# Editing a nanobody against a Streptomycetaceae serine protease

Target, a Streptomycetaceae serine protease or one domain of it: MPWTHALTAAGLAVAAALGLPAQEAVPAASGSRLVLTLHSGESTSGRVQGSVVLECDPDGGSHPHPATACAALRAARGDLSAVRATRGVMCPMIYAPVTGEARGDWGGRTVRFTRTYGNRCSAAGESGGVFGF

Starting nanobody, numbered sequentially rather than by an antibody scheme: EVQLVESGGGLVQAGGSLRLFCAASGFISGLDGFAWLRQAPGKRREWVALIYFLGVTSYADSVKDRFTISRDNAKNTVSLQMNSLKPEDTAIYFCARLRPGGSPLWGQGTQVTVSS

Modelled complex:
């Protein structure tokens, strides 16, 4: 009968301790928050095609794929210019440029990033999903 | 061999709706992109809607808010819901599949005719 209590408590406590939004009021400056925007054209002066908030550690915000985007950023230590493209993504050969913009904070460090992509598919793929909205 | 088969085309009155389907034989991965394109008489082929990695979609300005592309990987299908159809939407609609390391796959196309 020793199987019951220690094993169940440990397993459940780990799943429940995911730092859900309820404790976001106790900042250790460990979380990250970026506003991500896609603009039509080759600069940030174009019409906004989409804008989301990405939160990391814990992953969330209004980004439709926060786990994917945050994983790409963590692998690049928050440097969007170093984010690896997702391998094997196939995009159409259409030049319909969009400019991705990221502004905010990564683990206490200010982020300002801008890059033009050949189309919205390339923005999603070349950014490892960070601009996959 | 992987093939794409479009269906759902036909004649519809302006203001009406139509749903096109593209059935793919073979495996579809989440990395594959799909597009609907159209070609009207005397015009060059133009892209209409795209769905790709992470389910990100893009639409031509002329169909934005009227057309919706979606995919069902379990059924190996991509669909195009077309609402508020206009005579200007009359065209042959093609489904295209994009894959890494390969040429795009094309369907035979399905005719959509919107009468006024």
């Amino acid at each position: 009968m020793p199987w019951t209590h220690a094993l169940t408590a440990a397993g459940l406590a780990v799943a429940a301790a995911l730092g859900l939004p309820a404790q976001e009021a106790v900042p250790a400056a460990s979380g990250s928050r970026l506003v991500l925007t896609l603009h039509s054209g080759e600069s940030t002066s174009g019409r906004v095609q989409g804008s989301v908030v990405l939160e990391c550690d814990p992953d969330g915000g209004s980004h439709p794929h926060p786990a994917t985007a945050c994983a790409a950023l963590r692998a690049a230590r928050g440097d969007l210019s170093a984010v690896r493209a997702t391998r094997g993504v196939m995009c159409p050969m259409i030049y319909a440029p969009v400019t991705g913009e990221a502004r905010g904070d990564w683990g206490g460090r200010t982020v300002r990033f801008t890059r033009t992509y050949g189309n919205r598919c390339s923005a999603a793929g070349e950014s490892g999903g960070v601009f996959g909205f | 061999e992987v093939q794409l088969v479009e269906s759902g085309g036909g004649l519809v009155q302006a203001g009406g709706s139509l749903r096109l389907f593209c059935a793919a034989s073979g495996f579809i991965s989440g990395l594959d992109g799909f597009a609907w394109l159209r070609q009207a008489p005397g015009k060059r082929r133009e892209w209409v809607a795209l769905i790709y990695f992470l389910g990100v979609t893009s639409y031509a300005d002329s169909v934005k808010d009227r057309f919706t592309i979606s995919r069902d990987n379990a059924k190996n299908t991509v669909s195009l819901q077309m609402n508020s159809l206009k005579p200007e939407d009359t065209a042959i609609y093609f489904c295209a599949r994009l894959r890494p390391g390969g040429s795009p796959l094309w369907g035979q196309g399905t005719q959509v005719t919107v009468s006024s």

All structures and outcomes here are computed, not measured, and real binding may differ.

## Val56Ile

Problem: The binder's Val56, in CDR2, touches target Arg120, Gly132 and Phe133. Does Val56Ile strengthen the predicted hold on the target?

Solution: No, predicted binding weakens. Isoleucine keeps the same partners, while binder Tyr52 trades target Arg120 for Pro92 and binder Leu98 loses Pro92. These shifts do not clearly explain the decline.

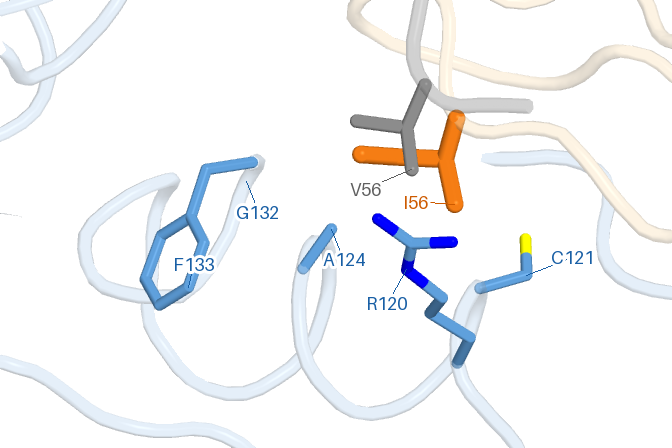
Val56Ile near target Arg120, Gly132 and Phe133, with the old side chain gray, the new one orange and target residues blue. Throughout, dashed lines are the polar contacts of just the one model drawn; the text goes by what most predictions agree on, which may be fewer bonds.

## Phe53Trp

Problem: Binder Phe53, in CDR2, lies against target Thr86, Val89, Ala124 and Gly125. Which way does predicted affinity move with Phe53Trp?

Solution: Upward, and this variant becomes the incumbent, the best design so far. Tryptophan keeps those partners and adds target Thr68, Gly128 and Gly129. Glycines lack side chains, so they probably leave room for the broader ring.

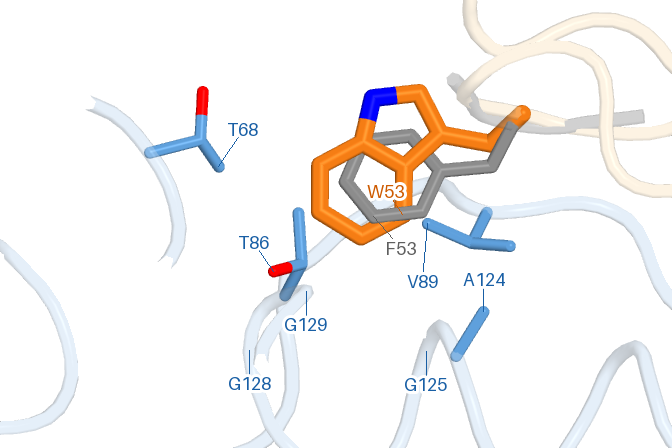
Phe53Trp among target Thr68, Thr86, Val89, Ala124 and Gly129.

## Leu54Val

Problem: Binder Leu54, in CDR2, touches target His65, Gly129 and Gly132, and its backbone hydrogen-bonds to His65. Would Leu54Val make modelled binding worse or better?

Solution: Far worse, and the model cannot place the binder reliably. Valine is shorter and branches nearer the backbone, so it may not fill leucine's space.

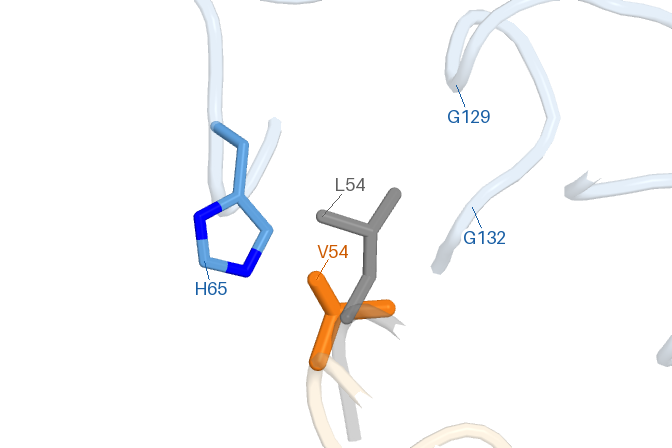
Leu54Val beside target His65, Gly129 and Gly132.

## Val56Ile/Pro100Lys

Problem: Binder Val56 now touches target Arg120 and Gly132, and Pro100, in CDR3, touches target Met90. Does Val56Ile/Pro100Lys give a better or a worse predicted binder?

Solution: A better one, and both edits enter the incumbent. Ile56 adds target Ala124 and Phe133, Lys100 adds target Gly88 and Val89, and the backbone of binder Thr57 hydrogen-bonds to target Arg120. Lysine's long chain may help, but neither edit is isolated here, and Val56Ile's earlier setback came before Trp53.

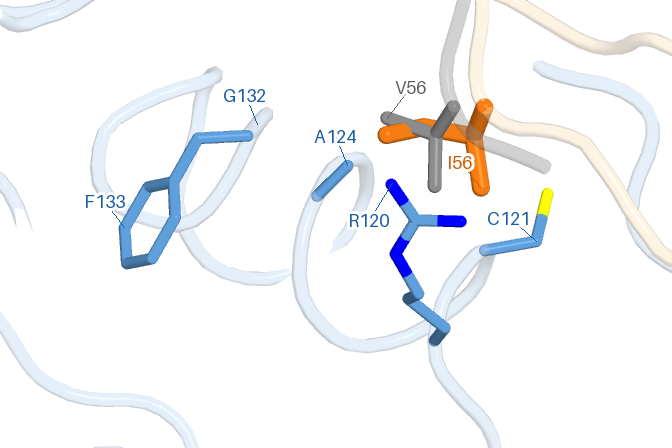
Val56Ile near target Arg120, Ala124, Gly132 and Phe133.

## Tyr52Lys

Problem: Binder Tyr52, in CDR2, rests on target Met90, Cys91, Pro92 and Cys121. Does Tyr52Lys tighten the predicted grip?

Solution: No, it is expected to loosen greatly, and no dependable binding arrangement emerges. A flexible, charged chain probably replaces a flat ring poorly on this largely nonpolar patch.

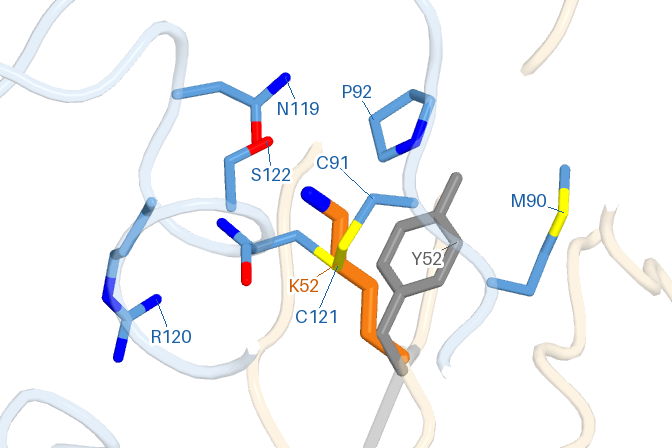
Tyr52Lys, laid onto the earlier design's pose, near target Met90, Cys91, Pro92 and Cys121.

## Ser58Tyr

Problem: Binder Ser58, in CDR2, makes no consistent contact with the target. Where does Ser58Tyr take the computed affinity?

Solution: Upward, so Tyr58 joins the incumbent. It lies against target Pro92 and Ile94 and hydrogen-bonds to the backbone of target Cys121. Spanning a gap that serine cannot likely outweighs binder Ile56 losing target Phe133.

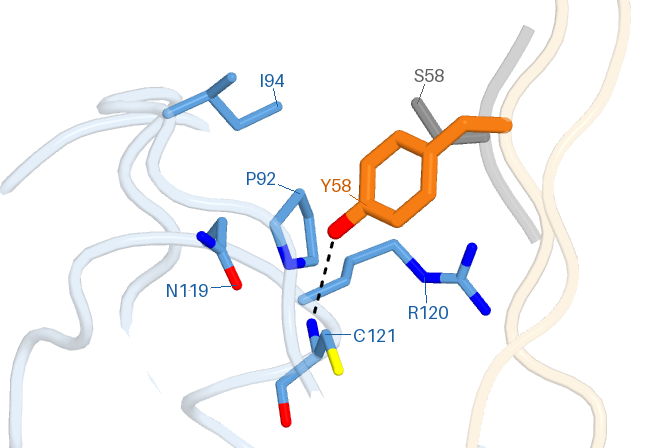
Ser58Tyr beside target Pro92, Ile94 and Cys121.

## Leu31Lys

Problem: Binder Leu31, in CDR1, touches target Gly88 and Val89 and shares a backbone-to-backbone hydrogen bond with target Met90. Would Leu31Lys harm or help predicted binding?

Solution: Neither, so the incumbent stays. Lysine preserves those interactions, touches target Thr86 and hydrogen-bonds to the backbone of target Arg87. Its hydrocarbon stem may stand in for leucine, while the new bond may only repay the cost of displacing water.

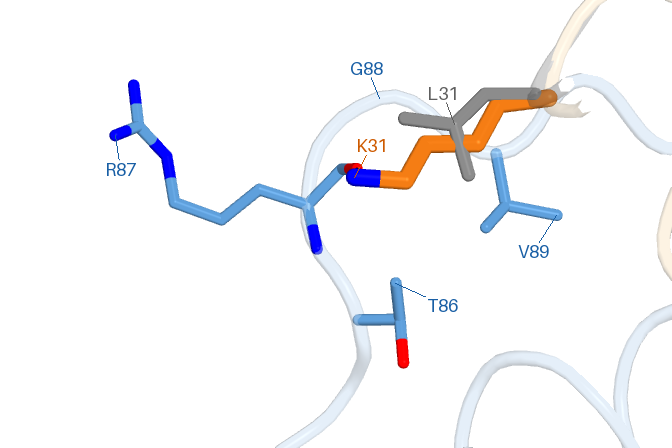
Leu31Lys along target Thr86, Arg87, Gly88 and Val89.

## Leu31Gly/Ile56Asn

Problem: Binder Leu31 sits along target Gly88 to Met90, and binder Ile56 now touches target Arg120 and Cys121. Is Leu31Gly/Ile56Asn predicted to be a better or a worse binder?

Solution: A much worse one, whose position on the target is uncertain. Glycine removes a side chain and asparagine turns a nonpolar contact polar; either could be responsible.

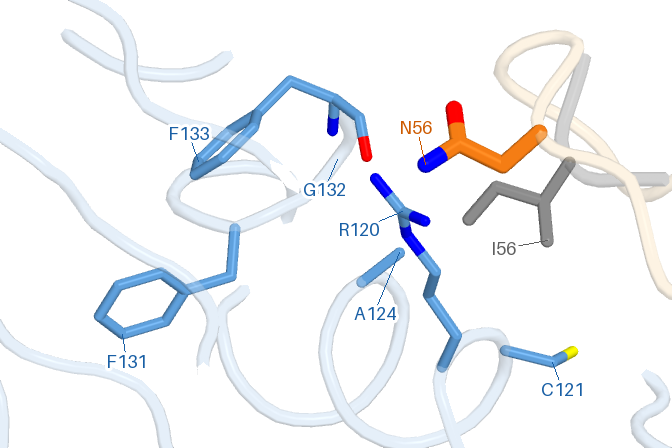
Ile56Asn near target Arg120, Cys121 and Ala124.

## Lys100Trp

Problem: Binder Lys100 runs along target Gly88, Val89 and Met90. Does Lys100Trp strengthen modelled binding?

Solution: No, it weakens it. Tryptophan touches only Met90, as proline did. This target loop seems to suit a slender, flexible chain better than a rigid ring.

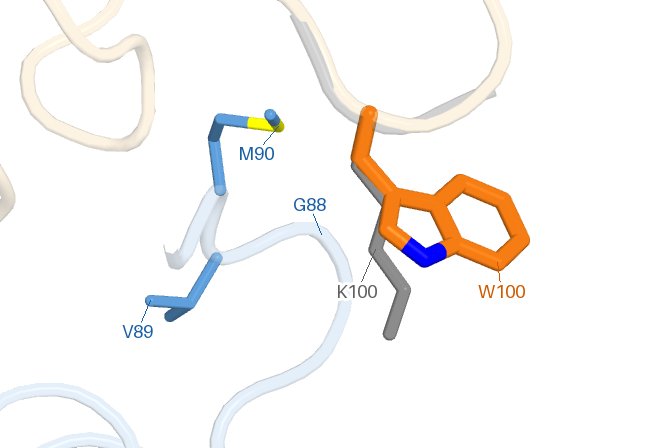
Lys100Trp beside target Gly88, Val89 and Met90.

## Tyr52Asn/Tyr58Val

Problem: Binder Tyr52 and Tyr58 both contact target Pro92 and Cys121, with Tyr52 also on Met90 and Cys91, and Tyr58 on Ile94. Which way does expected affinity go with Tyr52Asn/Tyr58Val?

Solution: Sharply downward. Asn52 only grazes target Cys121 and Ala124, while Val58 touches Ile94 and Cys121 without the hydrogen bond. Binder Leu50 picks up target Pro92 and Cys121, but binder Leu31 loses its bond to target Met90. Removing both rings apparently disturbs the wider interface, though their shares cannot be separated.

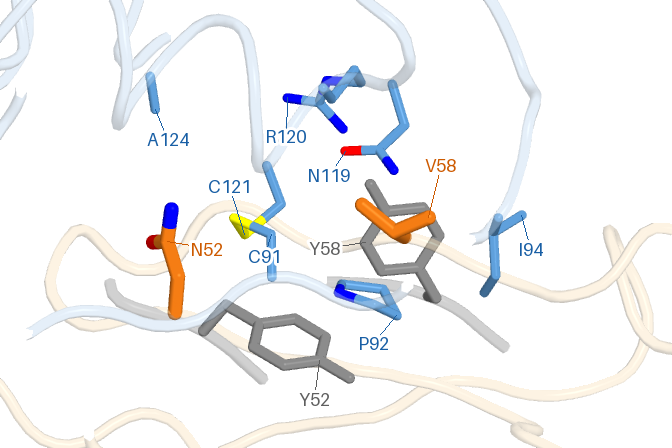
Tyr52Asn/Tyr58Val near target Cys91, Pro92, Ile94 and Cys121.

## Leu31Ser/Lys100Phe

Problem: Binder Leu31 and Lys100 both engage target Gly88, Val89 and Met90. Would Leu31Ser/Lys100Phe leave predicted binding worse or better?

Solution: Far worse, with no trustworthy placement of the binder. Serine is short and phenylalanine rigid, so both holds on this loop may suffer, although neither edit is tested alone.

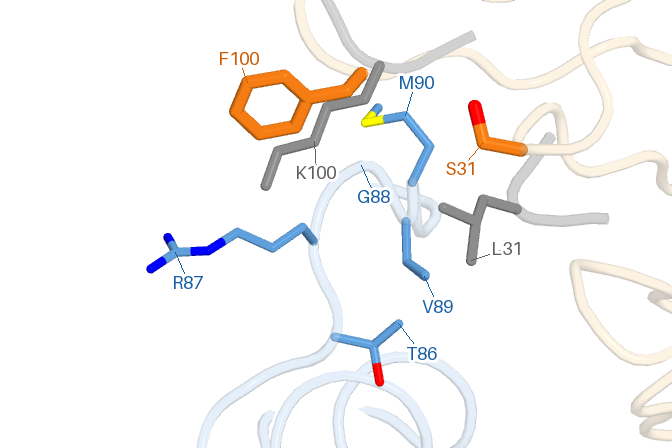
Leu31Ser/Lys100Phe around target Gly88, Val89 and Met90.

## Trp53Phe/Lys100Pro

Problem: Binder Trp53 spans target residues including Thr68, Val89, Gly128 and Gly129, while binder Lys100 follows target Gly88 to Met90. Does Trp53Phe/Lys100Pro yield a better or a worse binder in the model?

Solution: A much worse one. Phe53 gives up Thr68, Gly128 and Gly129, Pro100 keeps only Met90, and binder Tyr58 loses target Ile94. Restoring these starting residues shrinks the contact surface in several places, which probably explains the drop.

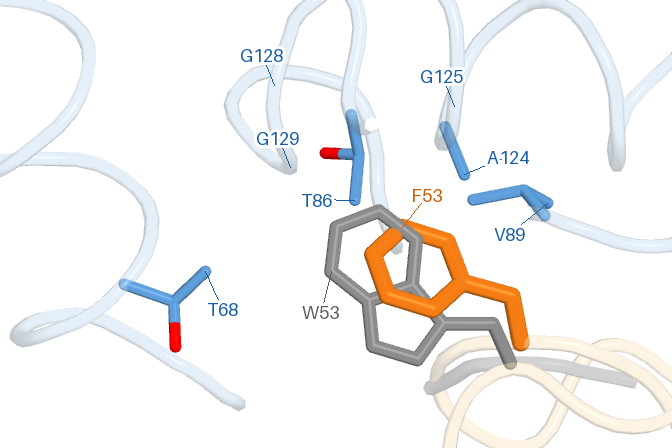
Trp53Phe among target Thr68, Val89, Gly128 and Gly129.

## Leu31Ile/Leu54Tyr

Problem: Binder Leu31 meets target Gly88 to Met90, and binder Leu54 meets target His65, Gly129 and Gly132. Does Leu31Ile/Leu54Tyr firm up the predicted hold?

Solution: No, it becomes far weaker, and the model settles on no convincing complex. Tyrosine may be too bulky at 54, or isoleucine's early branch awkward at 31.

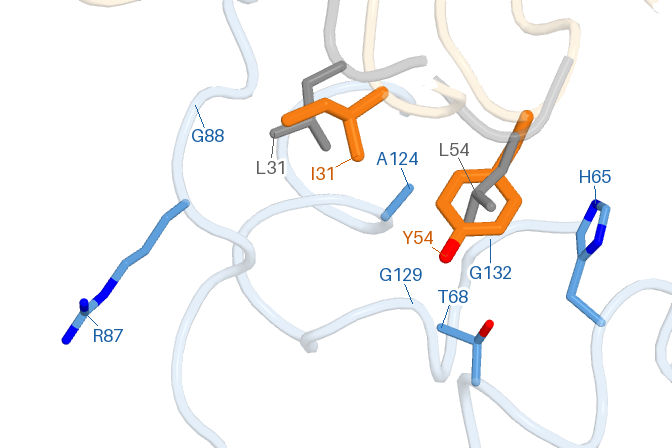
Leu31Ile/Leu54Tyr near target His65, Gly88, Gly129 and Gly132.

## Trp53Tyr

Problem: Binder Trp53 touches target Thr68, Thr86, Val89, Ala124, Gly125, Gly128 and Gly129. In which direction does Trp53Tyr move predicted affinity?

Solution: It stays roughly put, and the incumbent keeps tryptophan. Tyrosine covers the same residues as phenylalanine but also hydrogen-bonds to Thr86, which plausibly offsets its smaller footprint.

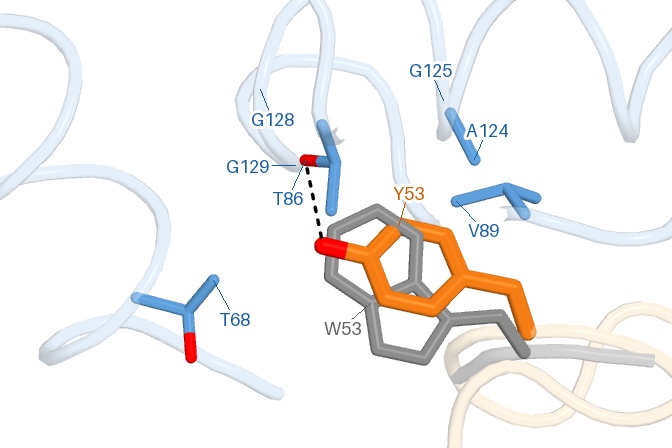
Trp53Tyr among target Thr86, Val89, Ala124 and Gly125.

## Leu54Thr

Problem: Binder Leu54 lies against target His65, Gly129 and Gly132. Would Leu54Thr worsen or improve computed binding?

Solution: It worsens it greatly, leaving the docking in doubt. Threonine shares valine's short, branched shape, which suggests that fit matters here even though the hydrogen bond to His65 comes from the backbone.

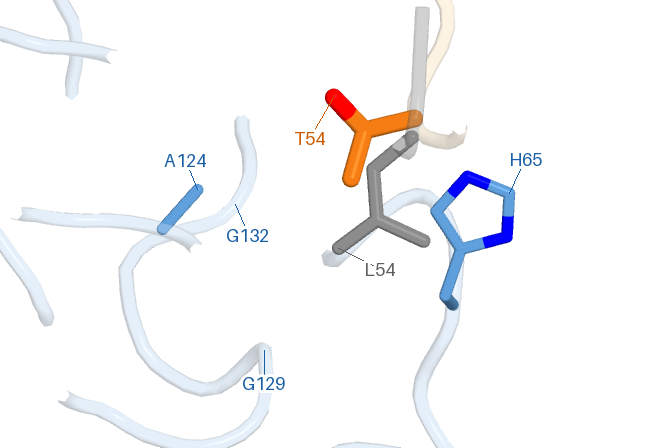
Leu54Thr beside target His65, Gly129 and Gly132.

## Leu54Asp/Arg99Phe

Problem: Binder Leu54 contacts target His65, Gly129 and Gly132, while Arg99, in CDR3, just brushes target Met90. Should we expect a better or a worse binder from Leu54Asp/Arg99Phe?

Solution: The prediction is much worse, with no reliable bound structure. Aspartate may be costly to bury in leucine's place, in keeping with that position's sensitivity. The part played by Phe99 is unknown.

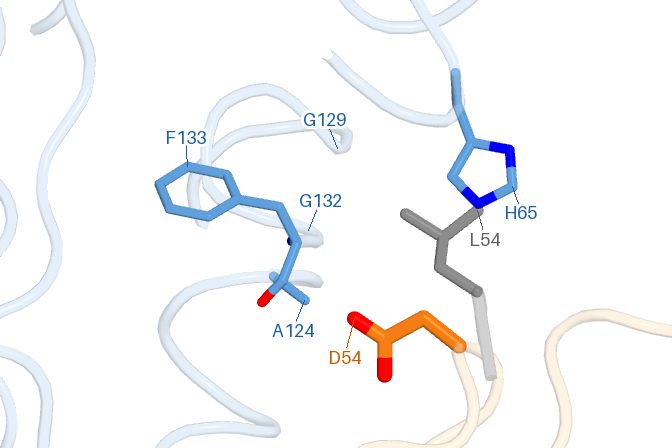
Leu54Asp near target His65, Gly129 and Gly132.

## Tyr52Leu/Ile56Ser

Problem: Binder Tyr52 covers target Met90 to Pro92 and Cys121, and binder Ile56 touches target Arg120 and Cys121. Does Tyr52Leu/Ile56Ser strengthen predicted binding?

Solution: No, it falls steeply, and the binder's placement is unresolved. Both side chains shrink, probably thinning the packing around Cys121, but neither can be singled out.

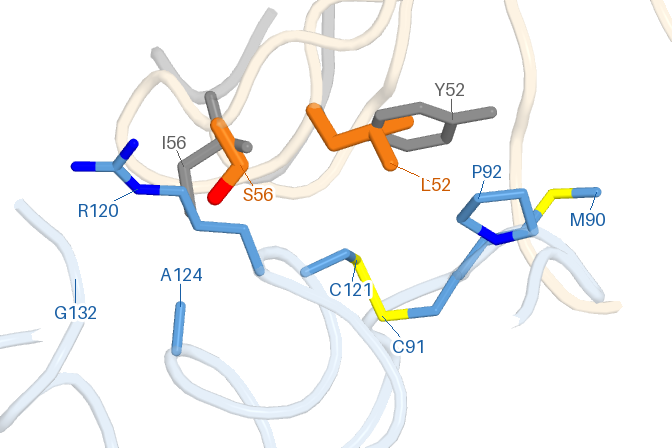
Tyr52Leu/Ile56Ser near target Met90, Pro92, Arg120 and Cys121.

## What this target wants from a binder

The best design carries Phe53Trp/Val56Ile/Ser58Tyr/Pro100Lys. It is predicted to bind far better than the start, and its interface is modelled with confidence.

Its sequence: EVQLVESGGGLVQAGGSLRLFCAASGFISGLDGFAWLRQAPGKRREWVALIYWLGITYYADSVKDRFTISRDNAKNTVSLQMNSLKPEDTAIYFCARLRKGGSPLWGQGTQVTVSS

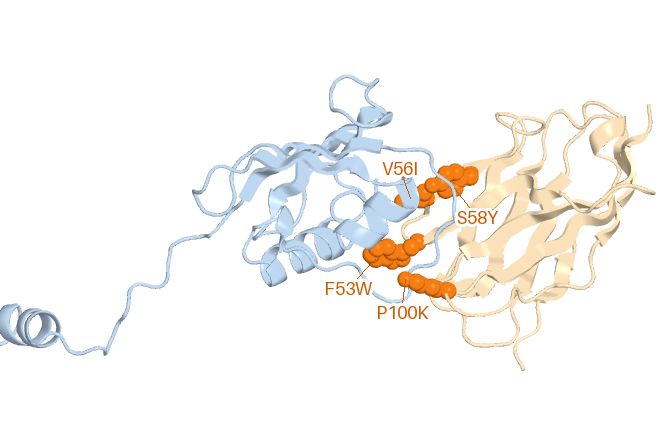
The whole final complex, with the target pale blue, the binder pale orange and side chains that differ from the start as orange spheres.

The predictions favor an interface carried mainly by the binder's CDR2. Tyrosines at 52 and 58 cover target Pro92 and Cys121, and Leu54 fits beside target His65. Position 53 does well with tryptophan for breadth or tyrosine for a hydrogen bond. Isoleucine at 56 accompanies the best design, but shows no benefit alone.

Along target Gly88 to Met90, the predictions favor long side chains: leucine or lysine at binder position 31, and lysine at 100.

They argue against replacing Leu54 or Tyr52, and against a bulky ring at 100. Small or short polar residues at 31, 56 and 58 also fare badly, though that evidence comes mostly from paired edits.